The starting design is a 114-residue nanobody, modelled against a ribose/galactose isomerase from Actinomycetota. It sits side-on, using its framework as well as its CDR loops. All structures and outcomes here come from computation, and none has been measured.

Target sequence: MTAGNFKVIFGADDTNECVAAVREYLRANYETTVVDPTSWPELSEMVARGVAAGEYRFGVLMCWTGTGTAMAANKVPGVRAAQAWEPWIATNARLWNDANVLTMSLKRTAPEVALDCLRAFLAVADPDPEELSQIEKVRGR

Starting nanobody: QVQLVETGGGLVQPGGSLRLSCTASGFTFERNVMTWYRQAPGKQRELVAVIIGRSGQANYTDSVRGRFTISRDNTKNMVYLQMNSLKPEDTAVYYCNVAREDSWGQGTQVTVSS

Computed backbone of the complex, before any changes:
Amino acid sequence: MTAGNFKVIFGADDTNECVAAVREYLRANYETTVVDPTSWPELSEMVARGVAAGEYRFGVLMCWTGTGTAMAANKVPGVRAAQAWEPWIATNARLWNDANVLTMSLKRTAPEVALDCLRAFLAVADPDPEELSQIEKVRGR
Amino acid sequence: QVQLVETGGGLVQPGGSLRLSCTASGFTFERNVMTWYRQAPGKQRELVAVIIGRSGQANYTDSVRGRFTISRDNTKNMVYLQMNSLKPEDTAVYYCNVAREDSWGQGTQVTVSS
Repeated sequence: MTAGNFKVIFGADDTNECVAAVREYLRANYETTVVDPTSWPELSEMVARGVAAGEYRFGVLMCWTGTGTAMAANKVPGVRAAQAWEPWIATNARLWNDANVLTMSLKRTAPEVALDCLRAFLAVADPDPEELSQIEKVRGR
Repeated sequence: QVQLVETGGGLVQPGGSLRLSCTASGFTFERNVMTWYRQAPGKQRELVAVIIGRSGQANYTDSVRGRFTISRDNTKNMVYLQMNSLKPEDTAVYYCNVAREDSWGQGTQVTVSS
């Protein structure tokens, strides 16, 4: 489905062509909340809490490396944030880890690569059932 | 010893159809998620479709949803990709992948040209 029927929350701590491409893709294809610019720990927490509360199916975060937003989001119980820099990683973060927040580098990811990662992440509705026993060990944290 | 072999690629006109096949061996096929990726010249591999082993549930990237159908036959260790309403943008090498085994086939070329 090119237009999803779930809600997404997006935040980035800087802007460039990559951030703009991701933001505009999300706005065009999903009901999207864009978090107002603030520090990367604060925006990560806002995105993560929205996902953990069930208000948003997925969160998307971008910072310079993509690592800080993942670290911060993962401090929120119920969030499984995964950094991806290629579509294979994004796909399998969904399948193997039931990731519910995608993070990406806004400095080291070309706009087309970021969109490919995003599309791969959003295309996978459910995790692989063979992984559920491992995912459950992390899910309540 | 894990082997994936893609077949069924070819040259086709816009609006046409092709069916790709992937023969798998060397691992427990029915328990593994199978995935099709594609790579156009100058681009990275992008996701096309995913199929869950036990349930057979399928997922698709936005650009192919409604046109492509992934399926599997667990008795023959085969994964298929039925491609309908083909467009020039679908021109790529198509790869079958089983991520748990970190294994890819050699790919099959699909060319959509008038």

Numbering runs sequentially along each chain, with no antibody scheme. The binder's Tyr37, Ala99 and Trp104 gather around the target's Trp88, and Ala99 also touches Trp96. Nearby lies an acidic stretch of the target, where the binder's Gln57 hydrogen-bonds to Asp126, Arg31 forms a salt bridge with Glu130, and Arg100 forms another with Glu131.

If A99W is introduced, predicted binding is far worse. The binder's small CDR3 alanine rests against the target's Trp88 and Trp96, whereas the tryptophan variant has no reliable pose. There is probably too little room here for another large ring.

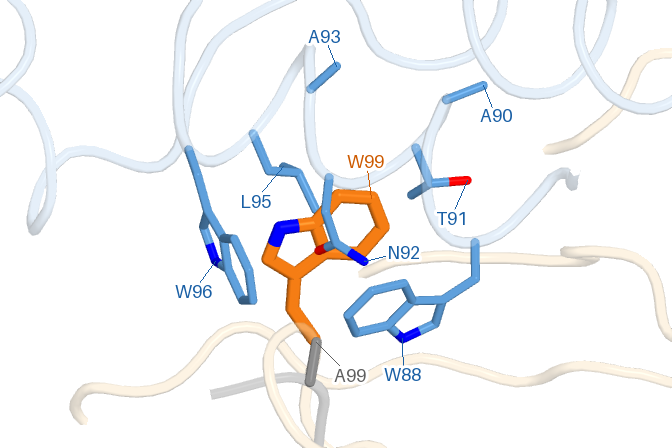
A99W overlaid on the earlier pose near target Trp88, Leu95 and Trp96, with the old side chain gray, the new one orange and target residues blue. Here and below, any dashes link polar atoms that lie close in one sampled model; the text counts only contacts that most of the models share.

Introduced into the binder, R100I gives a much lower predicted affinity. Isoleucine cannot replace the arginine's salt bridge to the target's Glu131, and no dependable pose emerges. The charge pair may help anchor CDR3.

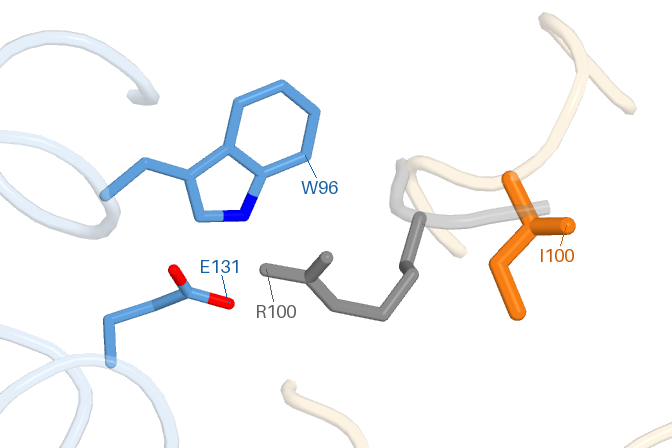
R100I overlaid on the earlier pose, with target Trp96 and Glu131.

The A99P variant is predicted to outperform the starting design. Proline keeps the contact with the target's Trp96 but gives up Trp88, while the binder's Arg100 gains packing on Trp96 and its Leu47 on Thr91. Proline is compact and restricts the backbone, so it may hold CDR3 in a shape that suits this surface. A99P is carried forward.

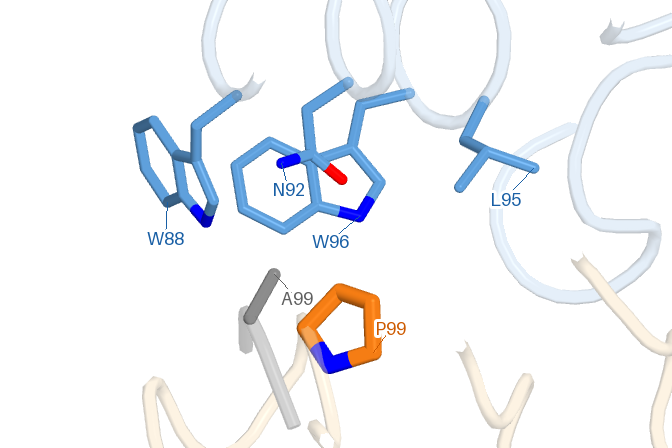
A99P with target Trp88, Asn92, Leu95 and Trp96.

Added to the best design so far, R100L produces a large loss in predicted binding. Arginine here packs against the target's Trp96 and Glu131 and pairs with the latter's charge. With leucine, the complex cannot be placed with confidence, which suggests that hydrophobic packing alone is not enough.

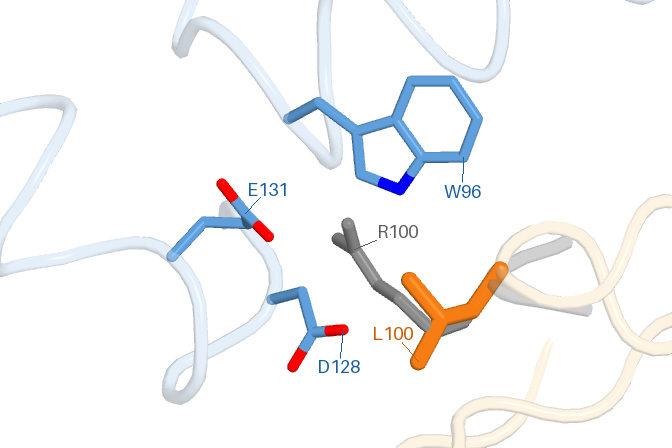
R100L overlaid on the earlier pose, with target Trp96, Asp128 and Glu131.

If N97V is introduced, binding is expected to weaken. The binder's Asn97, at the base of CDR3, only grazes the target's Trp88, and valine makes no consistent contact. The larger effects are indirect: the binder's Tyr37 and Trp104 lose Trp88, and Pro99 loses Trp96. New polar contacts, including salt bridges from its Arg54 to Glu130 and Arg100 to Asp128, apparently do not compensate. Asn97 may help position its neighbours against the target's tryptophans.

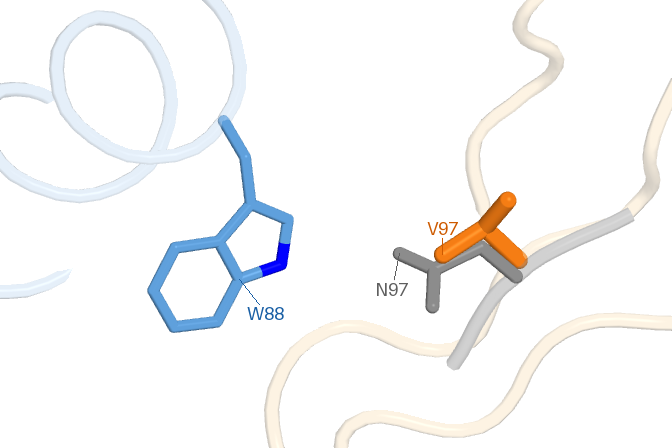
N97V with target Trp88.

Q57K gives the binder an improved predicted affinity. In CDR2, glutamine's hydrogen bond to the target's Asp126 becomes a lysine salt bridge, a natural match for an acidic loop. Elsewhere, the binder's Gln44 gains a hydrogen bond to Asp116, while Arg100 loses its packing on Trp96 and Glu131 but keeps its salt bridge. Q57K joins A99P.

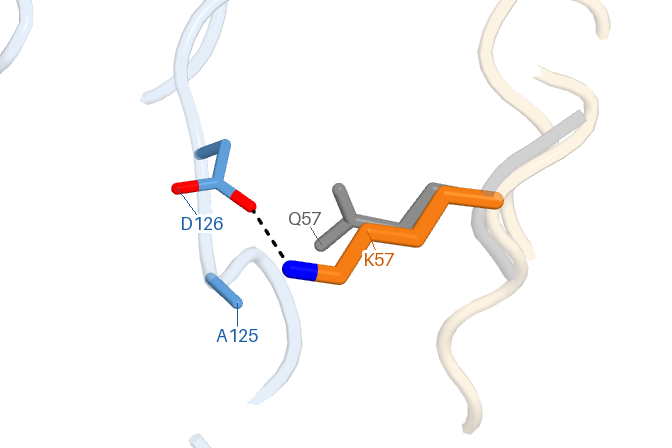
Q57K with target Ala125 and Asp126.

Set against the best design so far, R100H is predicted to underperform by a wide margin. The salt bridge to the target's Glu131 disappears, and histidine only brushes that residue and Trp96. The binder's Asn59 picks up packing on Ala125. Histidine is shorter than arginine and mostly uncharged at neutral pH, so polarity alone seems insufficient.

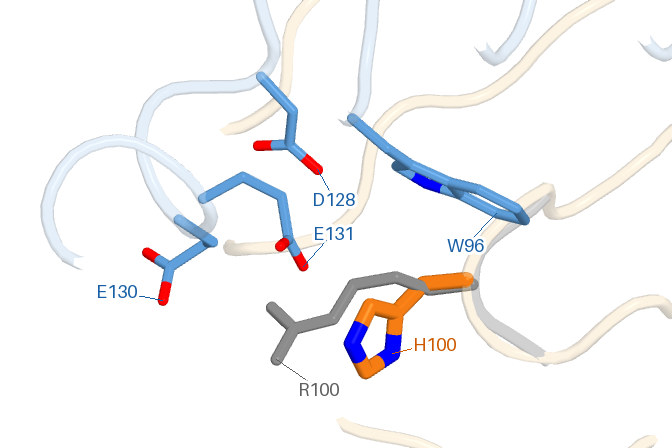
R100H with target Trp96, Asp128, Glu130 and Glu131.

Introduced into the best design so far, I52M produces a gain in predicted binding. This CDR2 position trades packing on the target's Pro129 for packing on Asp126, the partner of the binder's Lys57. Arg100 also gains contact with Glu130, though Gln44 loses its hydrogen bond to Asp116. A flexible, unbranched and neutral side chain may fit better along this loop. I52M is kept alongside A99P/Q57K.

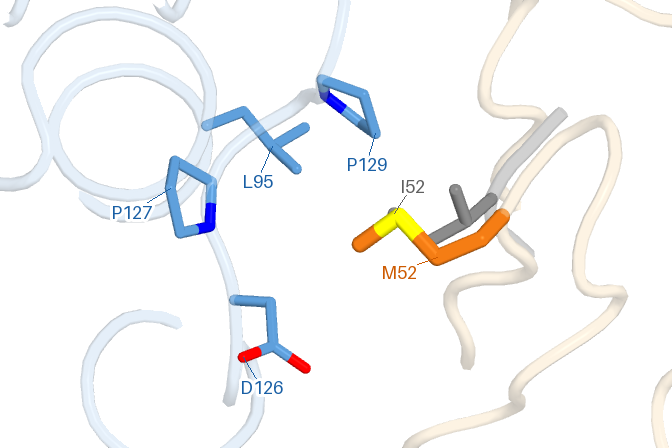
I52M with target Leu95, Asp126, Pro127 and Pro129.

With P99I, the computed verdict is a severe impairment of binding. The binder's proline now nestles against the target's Leu95 and Trp96, but the isoleucine variant finds no trustworthy pose. Although this patch is hydrophobic, a larger, branched side chain probably disturbs the fit or the shape of CDR3.

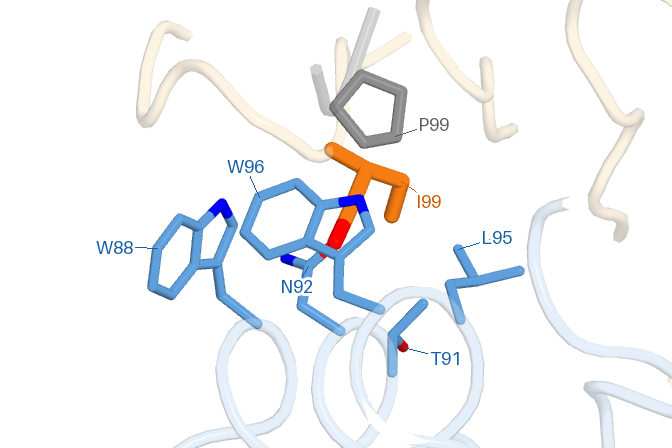
P99I with target Trp88, Thr91, Asn92, Leu95 and Trp96.

M52R leaves the binder's predicted affinity badly compromised. Like methionine, arginine packs on the target's Asp126, and it adds a hydrogen bond to that residue's backbone, while the binder's Asn59 gains packing on Ala123. These contacts do not explain the drop. One possibility is that a bulky positive group is costly to accommodate so near the binder's Lys57, especially as it forms no salt bridge.

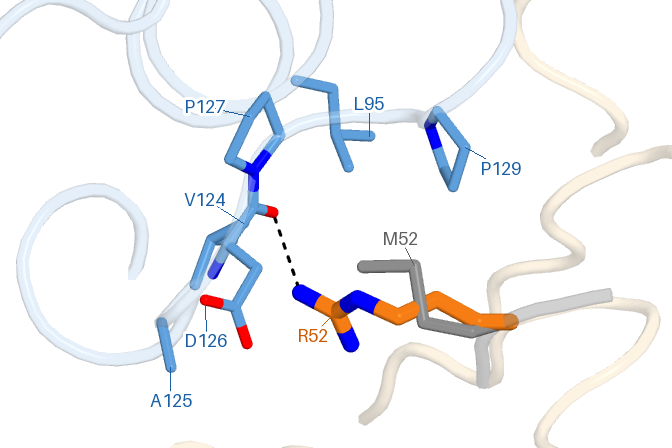
M52R with target Leu95 and the stretch from Val124 to Pro127, plus Pro129.

The D102M variant is predicted to fall short of the best design so far. The binder's CDR3 aspartate has only a glancing contact with the target's Trp88. Methionine packs against that ring, but Arg100 loses its packing on Glu130. The aspartate may matter more for organizing the loop than for touching the target.

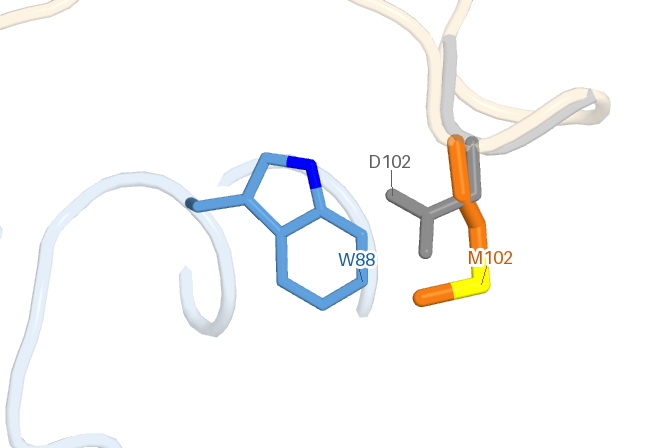
D102M with target Trp88.

E30S produces essentially no net change in predicted binding. Neither glutamate nor serine at this CDR1 position holds a lasting contact with the target. The binder's Arg65 loses its packing on the target's Ala3, with little apparent consequence. The substitution is not carried forward.

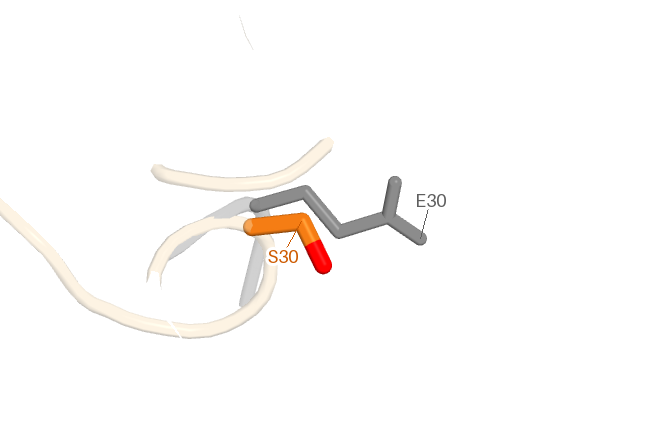
E30S, with no target residue near enough to be drawn.

If P99V is introduced, binding is expected to be far worse. Valine packs on the target's Leu95 and Trp96 just as proline does, and the binder even gains packing from Asn59 to Ala123 and Asp102 to Trp88. The contacts leave the loss unexplained. Since valine is close to proline in size, its branching or the missing backbone constraint is a likelier cause than bulk.

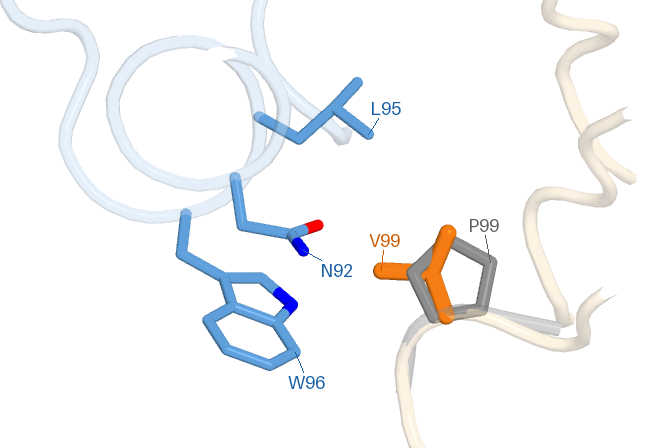
P99V with target Asn92, Leu95 and Trp96.

Introduced into the binder, D102G gives a lower predicted affinity. The aspartate's faint contact with the target's Trp88 is gone, and glycine offers nothing in its place. Both enlarging and removing this side chain fare worse, which fits a supporting role for aspartate within CDR3.

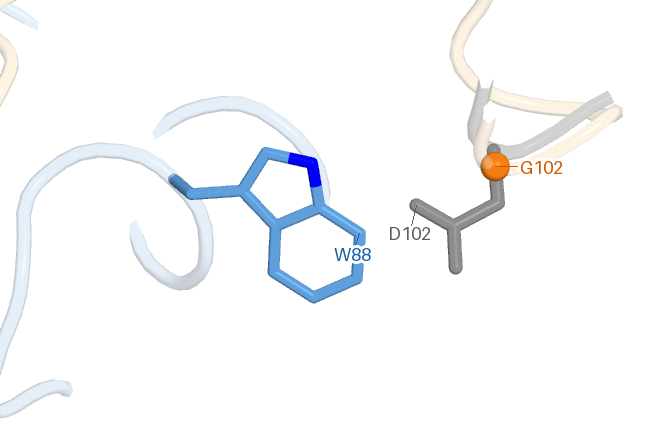
D102G with target Trp88.

Compared with the best design so far, R100Y is predicted to perform far worse. Arginine's packing on the target's Glu130 and its salt bridge to Glu131 give way to a tyrosine that merely skims Trp96 and Glu131. The binder's Arg65 also loses contact with Ala3. Like isoleucine, leucine and histidine, tyrosine lacks the long, positively charged side chain this position appears to need.

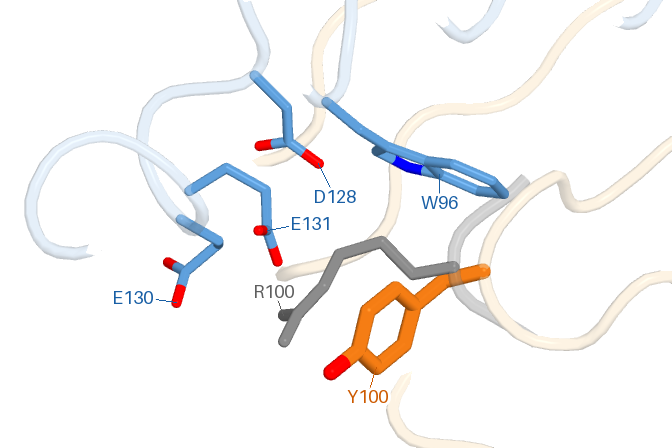
R100Y with target Trp96, Asp128, Glu130 and Glu131.

The best design overall carries I52M/Q57K/A99P. It is predicted to bind far better than the starting nanobody, and its interface is modelled with confidence.

Final nanobody: QVQLVETGGGLVQPGGSLRLSCTASGFTFERNVMTWYRQAPGKQRELVAVIMGRSGKANYTDSVRGRFTISRDNTKNMVYLQMNSLKPEDTAVYYCNVPREDSWGQGTQVTVSS

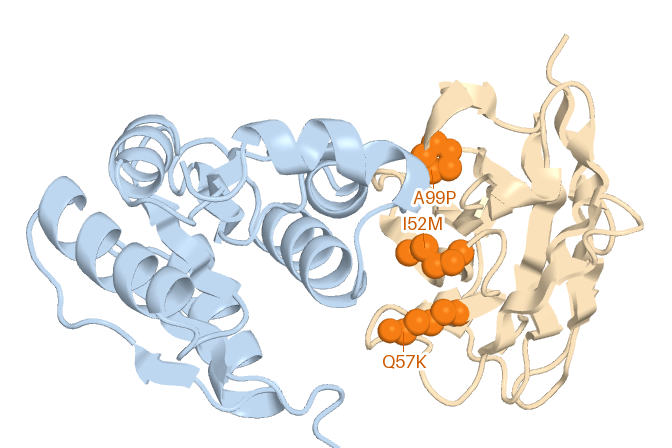
The whole final complex, with the target pale blue, the binder pale orange and side chains that differ from the start as orange spheres.

On the target's acidic stretch, the predictions favor positive charges that reach a partner: binder Lys57 for Asp126 and Arg100 for Glu131. Every replacement tried for Arg100 is heavily penalized. Arg31 pairs with Glu130 too, though it was never varied. Charge does not help everywhere, and at binder position 52 the models prefer neutral methionine to isoleucine, and strongly prefer it to arginine.

Against the target's Leu95 and Trp96, the predictions favor proline at binder position 99, accept alanine, and disfavor valine, isoleucine and tryptophan. The binder's framework residues Tyr37 and Trp104, both untested, supply aromatic packing on Trp88. The models also favor keeping the binder's Asn97 and Asp102 despite their slight contacts, while position 30 tolerates serine. Above all, they warn against trading away the Arg100 salt bridge or the apparent fit of CDR3 for extra hydrophobic contact.